Q: What is the target, and where does the binder sit on it?

A: It is a cyclic-phosphate processing Receiver domain-containing protein, or possibly one domain of it. The site is a mostly helical surface that mixes acidic side chains with aromatic and other hydrophobic ones.

Q: Here is the target sequence: MKKLIVWLDDLRDPSNYGLPDAVWLKNSSEFMDFINDKGKLYRRVSEWHMDNDLGEVFEGYDCLSMLEEKFVFGKPPVVDNVKIFVHTSNPSAARKFMLAADSFKKFGIEIKQNIY

And here is the starting binder, a nanobody: EVKLVESGGGLVQPGGSLRLSCAASGFTFSIYLMGWYRQTPGKQRDLVADISTTGDTKYGDSVKGRFTISRDNTKNTVYLQMNSLKPEDTAVYYCAARRLISLPPDYWGQGTQVTVSS

This is the structural model for those sequences.
């Protein structure tokens, strides 16, 4: 089964960060379309790269909450060792993402703060 | 300013029905999980019902099959239809909003009293 990498960022092109095959989602609407895909593509994602500032009212943290709902009410990942990489350098935003770590760990998902 | 305002509480006989409403303002309602909690004196607030941003629901064991939570994102309102009410349903009912299922609510309403008594 081919693993997917998701890159949620409104400005930065994942090909410039060594991830040219990543699914580039530029806003919350594209993120919602992806996680609601009828083929359940979200279950095949091995890496979620998530920025918080998306240049809109909705933030990456909002997308994280929607993803948590998909795992709680839907189906878990079908791939092992799933990671969420939080891209924000804002300490307050990063702390909010890391508070969700225990919830996501229940689904085999580790949340890590961004190194970029 | 965030506001959650409950209404529809009151006194009702056992076996009766009530419909609670919670009007929300001051935040983006459609991206919050909404819930109803209840509290009797001296006890912690207990989850009664949750509804996700997409309409998925969860219920406390003691109310499952009798209560129905729903939401209307166009009116920024969440509802609790309470059927077959029992004396043990007597409590203050609180509307609550949260961003993550794993975290406590960010916002609480002031509560509305429901009393089920002969």
């Amino acid at each position: 089964m081919k693993k997917l990498i998701v890159w949620l960022d409104d400005l930065r092109d994942p090909s410039n960060y060594g991830l040219p095959d990543a699914v580039w989602l530029k806003n919350s609407s594209e993120f919602m379309d992806f996680i609601n895909d009828k083929g359940k593509l979200y279950r095949r994602v091995s890496e979620w790269h998530m920025d918080n500032d998306l240049g809109e009212v909705f933030e990456g943290y909002d997308c994280l909450s929607m993803l948590e709902e998909k795992f709680v009410f839907g189906k878990p990942p079908v791939v092992d060792n799933v990671k969420i990489f939080v891209h924000t350098s804002n300490p307050s935003a990063a702390r909010k993402f890391m508070l969700a770590a225990d919830s996501f760990k229940k689904f085999g998902i580790e949340i890590k703060q961004n190194i970029y | 300013e965030v506001k959650l305002v409950e209404s529809g509480g009151g006194l009702v006989q056992p076996g009766g029905s009530l419909r609670l409403s919670c009007a929300a303002s001051g935040f983006t309602f459609s991206i919050y999980l909404m819930g109803w909690y209840r509290q009797t004196p001296g006890k912690q607030r207990d989850l009664v019902a949750d509804i996700s941003t997409t309409g998925d629901t969860k219920y406390g064991d003691s109310v499952k099959g009798r209560f129905t939570i729903s939401r209307d994102n166009t009116k920024n309102t969440v509802y609790l239809q309470m059927n077959s009410l029992k004396p043990e349903d007597t409590a203050v009912y609180y509307c609550a909003a949260r961003r993550l299922i794993s975290l406590p609510p960010d916002y609480w309403g002031q509560g509305t009293q429901v009393t089920v008594s002969s």

How should I read the results?

A: The structures and outcomes are all computed, so treat them as plausible predictions that no measurement has confirmed. Each trial changes the incumbent, the best binder so far, and is compared with it. Numbering runs sequentially along each chain and follows no antibody scheme.

Q: How is the predicted thermodynamic favourability of binding affected by Ser52Arg?

A: It goes down. The binder's Ser52, in CDR2, rests against target Glu69 and Phe73. Arginine might seem a natural partner for the glutamate, but the variant has no reliable bound position, perhaps because there is too little room for a long side chain.

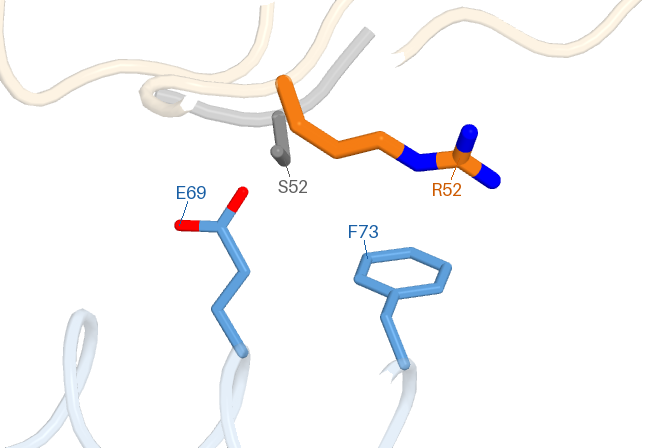
Ser52Arg beside target Glu69 and Phe73, with the old side chain gray, the new one orange and target residues blue. These views use one predicted model apiece and draw its polar contacts as dashes; the description keeps to bonds found in a majority of the models.

Q: How's modelled binding affected by Thr57Ala + Arg99Gly?

A: Negatively. Thr57 in CDR2 only grazes target Phe73, whereas Arg99 in CDR3 lies against target Tyr61, forms a salt bridge with Asp62 and hydrogen-bonds to Ser65. The variant cannot be placed with confidence. Stripping away the arginine side chain is the likelier cause, though the changes aren't separated.

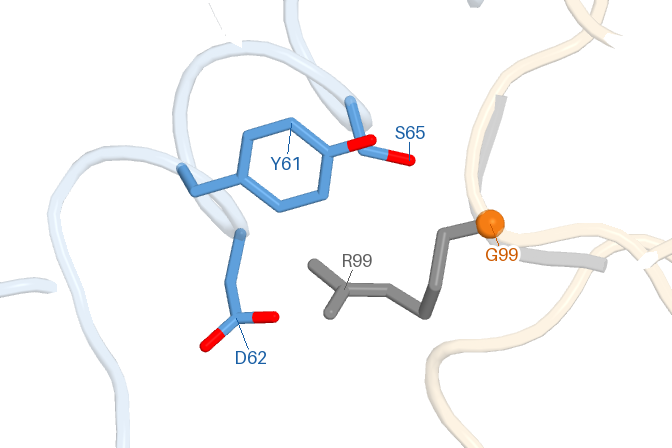
Arg99Gly with target Tyr61, Asp62 and Ser65.

Q: What's the predicted effect of Ser52Asp + Leu100Val + Leu103Arg on binding?

A: Negative. In CDR3, Leu100 contacts target Tyr61, Ser65 and Glu68, while the binder's Leu103 brushes target Tyr61 and Leu99. The trial shortens one leucine, swaps the other for a charged residue and puts an acid near target Glu69. Any of these could hurt, and the resulting pose is too uncertain to say which.

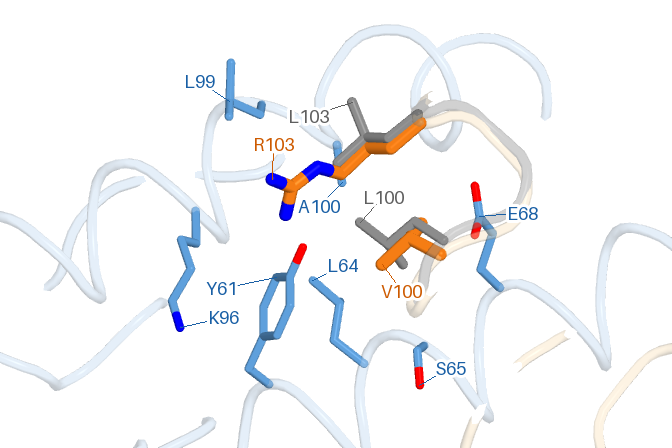
Leu100Val and Leu103Arg overlaid on the earlier pose, near target Tyr61, Ser65, Glu68 and Leu99.

Q: What happens to the computed favourability of binding with Leu33Ala + Leu100Gly?

A: It falls. Leu33 in CDR1 touches target Glu69, and the binder's Leu100 covers the neighbouring stretch of helix. With both cut back, no dependable complex emerges. Lost packing is a reasonable guess, and glycine may also loosen CDR3.

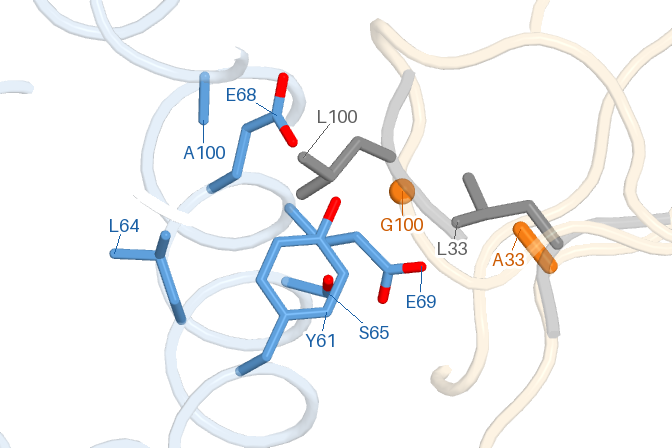
Leu100Gly and Leu33Ala with target Tyr61, Ser65, Glu68 and Glu69.

Q: How's predicted binding affected by Thr53Ser?

A: It isn't, really. At this CDR2 position, both residues hydrogen-bond to target Glu69 through backbone and hydroxyl. Serine trades packing against Glu69 for a contact with target Met66, and the binder's Leu33 loses touch with Glu69. The methyl group seems dispensable, and the starting design remains the incumbent.

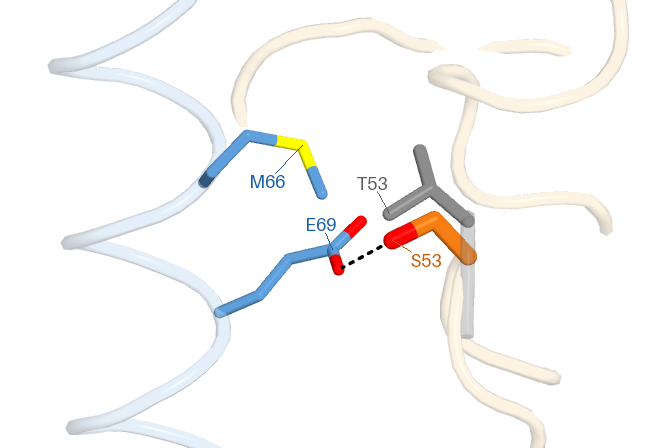
Thr53Ser with target Met66 and Glu69.

Q: What's the expected effect on binding of Ser52Asp alone?

A: Negative. Serine's contacts with target Glu69 and Phe73 give way to an uncertain pose. Repulsion from the glutamate could contribute, but arginine also fares poorly here, so a need for something small and neutral fits both results better.

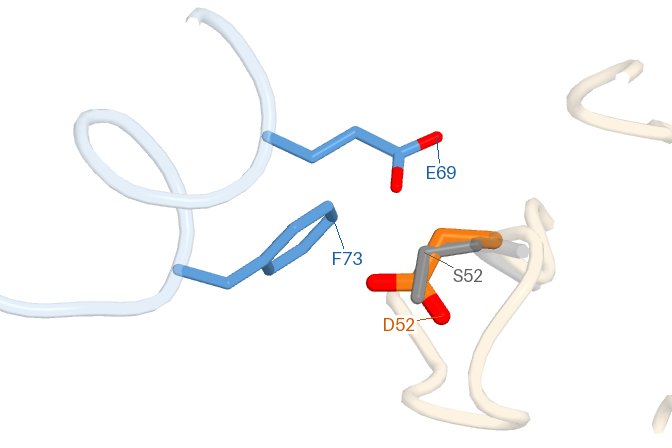
Ser52Asp with target Glu69 and Phe73.

Q: How does the predicted favourability of binding respond to Leu33Phe + Arg99Gly + Leu100Asn?

A: It goes down. The binder gives up its salt bridge to target Asp62, turns polar where leucine meets target Tyr61, and gains bulk near target Glu69. No trustworthy arrangement results, and the blame can't be divided among the changes.

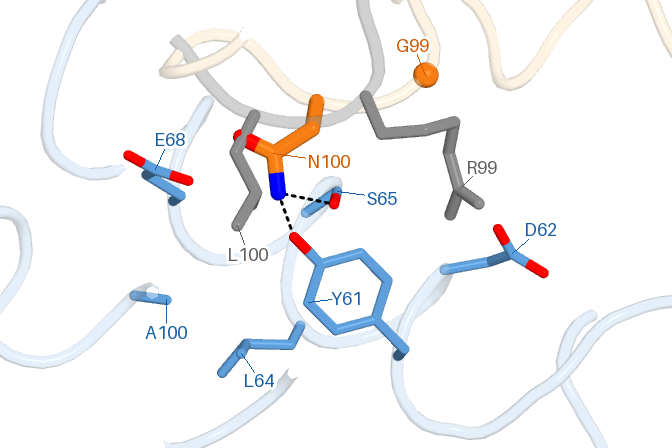
Leu100Asn and Arg99Gly with target Tyr61, Asp62, Ser65 and Glu68.

Q: How's computed binding affected by Lys58Arg + Ile101Val?

A: Positively, and this becomes the incumbent. Arg58 in CDR2 leans on target Phe73, as the lysine does. Val101 in CDR3 keeps isoleucine's backbone hydrogen bond to target Glu68 and its contacts with Glu68, Glu69, Val72 and Phe73. Next door, binder Ser102 gains a hydrogen bond to target Ser103. The smaller valine may let the loop settle, but neither change is tested alone.

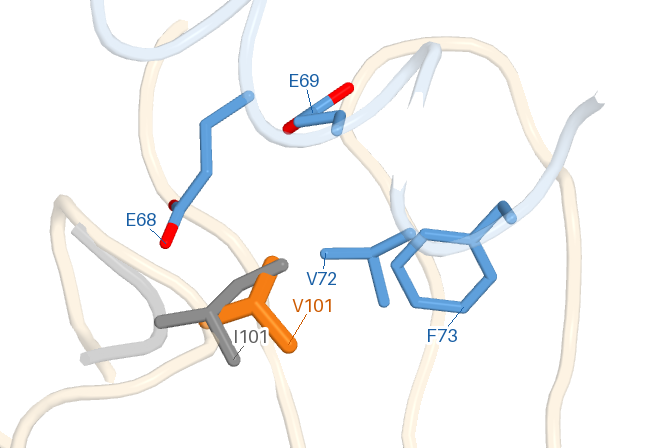
Ile101Val with target Glu68, Glu69, Val72 and Phe73.

Q: Briefly, what's the modelled effect of Ser52Asn + Arg99Asn + Ser102Ala on binding?

A: Strongly negative. Ser102 in CDR3 hydrogen-bonds to target Glu68 and Ser103 through a hydroxyl that alanine lacks. Binder Asn99 cannot form the salt bridge to target Asp62, and Asn52 may crowd target Glu69 and Phe73. These are inferences, since the variant has no clear placement.

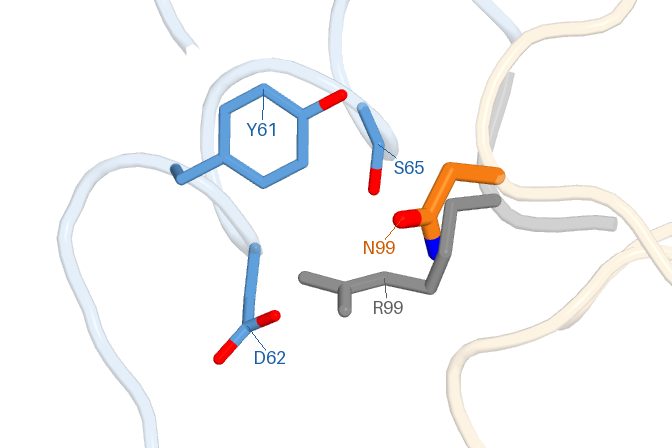
Arg99Asn with target Tyr61, Asp62 and Ser65.

Q: How is the expected favourability of binding affected by Val101Leu?

A: It drops. The binder's valine nestles among target Glu68, Glu69, Val72 and Phe73, and with leucine the pose becomes doubtful. Valine and isoleucine both branch next to the backbone, while leucine branches farther out, a shape that may suit this spot less well.

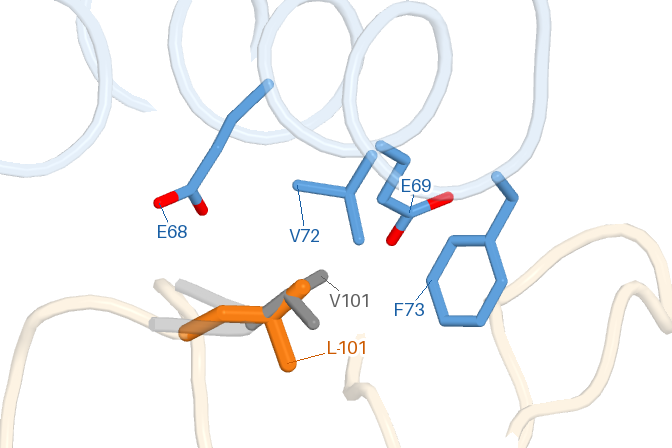
Val101Leu with target Glu68, Glu69, Val72 and Phe73.

Q: How's predicted binding affected by Thr53Ser + Arg99Gln + Pro105Val?

A: Very positively, and all three pass into the incumbent. Binder Gln99 replaces the salt bridge with hydrogen bonds to target Asp62 and Ser65, while lying against Tyr61 and Ser65. Binder Ser53 keeps its bonds to target Glu69 and touches Met66. Position 105 in CDR3 has no lasting target contact before or after, so any effect may come through loop shape. Thr53Ser alone is neutral in the starting design, which points toward the CDR3 changes without singling out either.

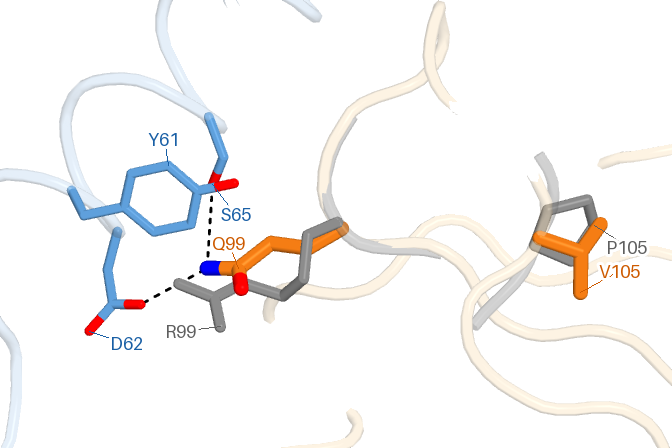
Arg99Gln and Pro105Val with target Tyr61, Asp62 and Ser65.

Q: What's the computed effect of Leu33Arg + Val101His on binding, in short?

A: Strongly negative. In this incumbent, Leu33 touches target Phe73 and Val101 touches target Val72. Larger, polar replacements probably suit that hydrophobic patch poorly, though there is no credible complex to inspect.

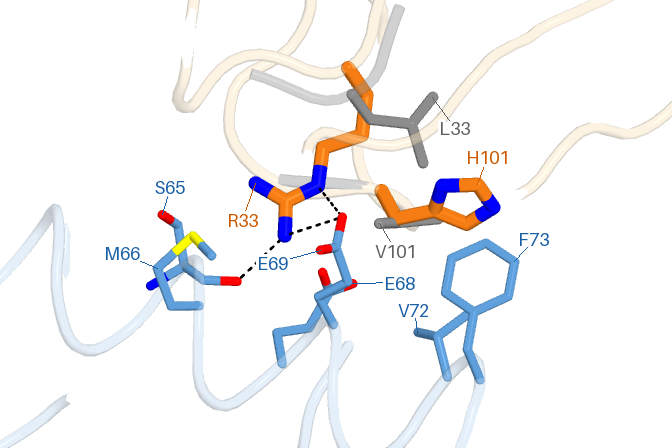
Val101His and Leu33Arg with target Glu68, Glu69, Val72 and Phe73.

Q: How is the modelled favourability of binding affected by Ser53Phe?

A: It goes down sharply. The phenylalanine reaches target Met32, Met66 and Glu69, and the backbone bond to Glu69 survives, but the side-chain hydrogen bond is gone. Extra hydrophobic contact apparently can't replace the hydroxyl that serine and threonine both offer this carboxylate.

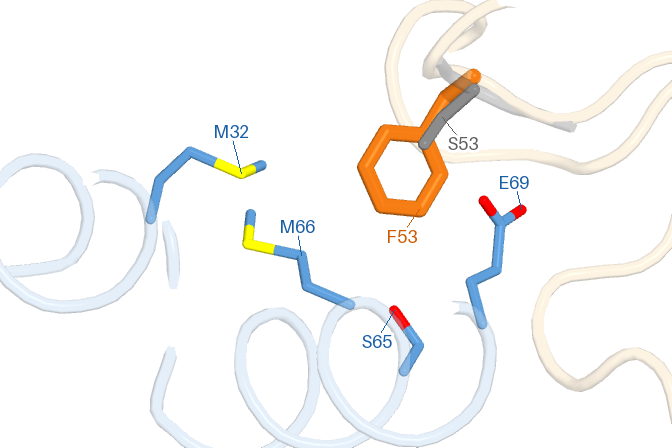
Ser53Phe with target Met32, Ser65, Met66 and Glu69.

Q: How's expected binding affected by Ile31Val + Ser53Thr + Gln99His?

A: Very negatively. Val31 in CDR1 keeps isoleucine's contacts with target Phe58, Asp62 and Met66. Binder Thr53 still bonds to target Glu69 but leaves Met66, and binder His99 bonds to target Asp62 but no longer to Ser65. Such modest differences don't fully explain so large a drop.

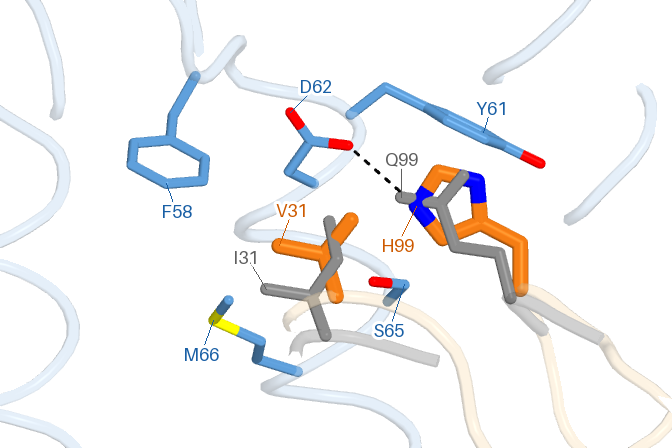
Gln99His and Ile31Val with target Phe58, Tyr61, Asp62, Ser65 and Met66.

Q: In a word or two, what's the predicted effect of Arg58Lys + Val101Leu on binding?

A: Strongly negative. Binder Lys58 still meets target Phe73, and Leu101 keeps the backbone bond to target Glu68 while touching Val72 and Phe73. However, binder Ser102 loses its backbone and side-chain bonds to Glu68. Leucine may displace its neighbour, consistent with its poor showing alone, though the lysine could also contribute.

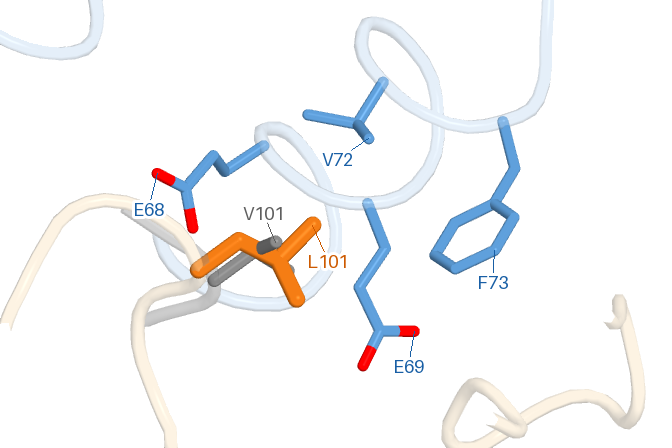
Val101Leu beside target Glu68, Glu69, Val72 and Phe73.

Q: Where does the computed favourability of binding go with Ile31Tyr + Ser52Lys + Val101Lys?

A: Far down. In the incumbent, Ile31 sits against target Phe58, Asp62 and Met66, Ser52 against target Phe73, and Val101 against target Val72. Every replacement is larger, and the lysines bring charge to hydrophobic contacts. Crowding is plausible, but the variant's position is unresolved.

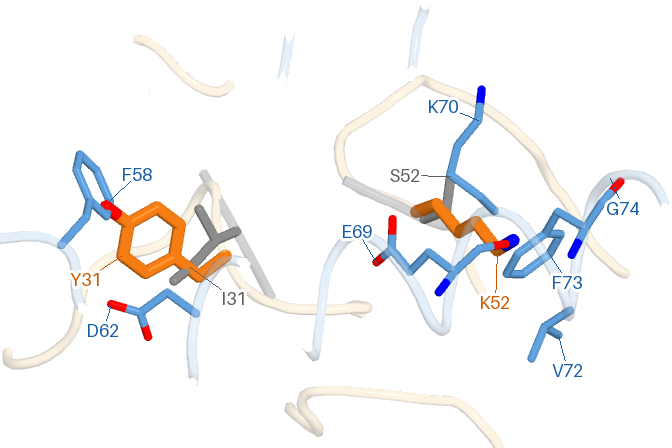
Ile31Tyr and Ser52Lys overlaid on the earlier pose, near target Phe58, Asp62, Glu69 and Phe73.

Q: How's modelled binding affected by Ser102Asn?

A: Positively, so it joins the incumbent. Asparagine gives up serine's side-chain bond to target Glu68, but keeps the backbone bond to it and the hydrogen bond to target Ser103. It also reaches target Lys106. Elsewhere, binder Val101 regains contact with target Glu69, while Ser53 parts from target Met66. The longer polar reach probably accounts for the gain.

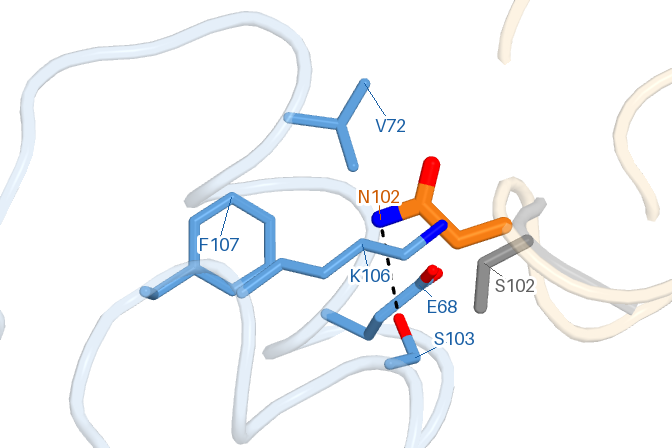
Ser102Asn with target Glu68, Val72, Ser103, Lys106 and Phe107.

Q: What's the expected effect of Asp50Asn + Val101Leu on binding, briefly?

A: Strongly negative. Asp50 in CDR2 only skims target Phe73, whereas binder Val101 is seated among target Glu68, Glu69, Val72 and Phe73. No convincing pose remains. Leucine is the natural suspect given its earlier results, but removing the aspartate's charge may matter too.

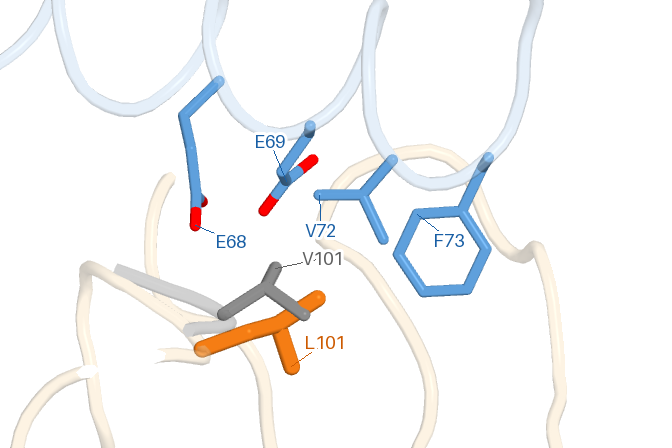
Val101Leu among target Glu68, Glu69, Val72 and Phe73.

Q: How is the predicted favourability of binding affected by Leu33Ala + Ser53Thr + Gln99His?

A: It goes down. The binder's Thr53 and His99 preserve the hydrogen bonds to target Glu69, Asp62 and Ser65. But Ala33 loses leucine's contact with target Phe73 and scarcely reaches Glu69. Binder Asp50 now meets Phe73, while Val101 stops packing against target Glu68 and Glu69. Looser packing may explain the loss, though no change is isolated.

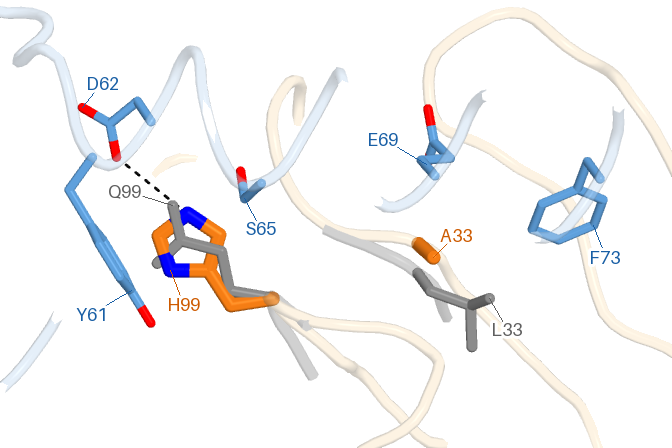
Gln99His and Leu33Ala with target Tyr61, Asp62, Ser65, Glu69 and Phe73.

Q: Which design is best overall?

A: The one carrying Thr53Ser + Lys58Arg + Arg99Gln + Ile101Val + Ser102Asn + Pro105Val. It is predicted to bind far better than the start, and its interface is modelled with confidence.

Its sequence is: EVKLVESGGGLVQPGGSLRLSCAASGFTFSIYLMGWYRQTPGKQRDLVADISSTGDTRYGDSVKGRFTISRDNTKNTVYLQMNSLKPEDTAVYYCAARQLVNLPVDYWGQGTQVTVSS

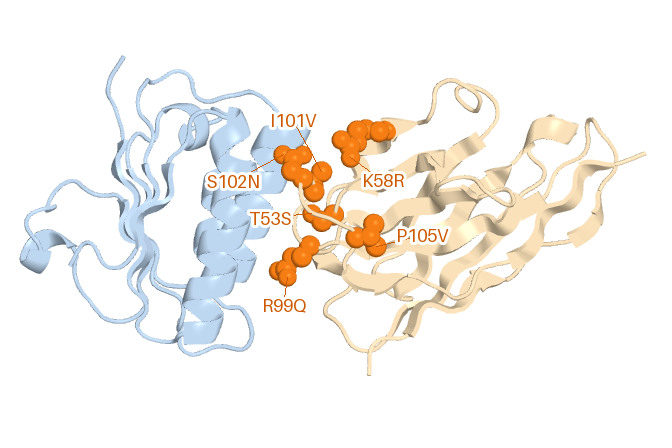
The whole final complex, with the target pale blue, the binder pale orange and the side chains that differ from the start as orange spheres.

Q: So what does this target want from a binder?

A: The predictions favour a CDR3 that combines neutral hydrogen bonders with close hydrophobic packing. That means Gln99 for target Asp62 and Ser65, Leu100 against target Tyr61, a compact Val101 beside target Val72 and Phe73, and Asn102 reaching target Ser103 and Lys106. The backbone at binder positions 101 and 102 holds target Glu68. Binder Val105 accompanies a large gain, but its own role is unclear.

In CDR2 they favour a small, neutral residue at 52 and a hydroxyl at 53 for target Glu69. The binder's Leu33, Ser52, Asp56 and Arg58 gather around target Phe73, while Thr28 and Ile31 in CDR1 cover target Phe58.

They disfavour either charge at binder position 52, phenylalanine at 53 and leucine at 101. Combined changes also argue, less directly, against trimming Leu33 or Leu100, placing glycine, asparagine or histidine at 99, or making 101 polar. Although the site is rich in acids, the predictions favour meeting them with well-placed hydrogen bonds and snug packing over adding positive charge.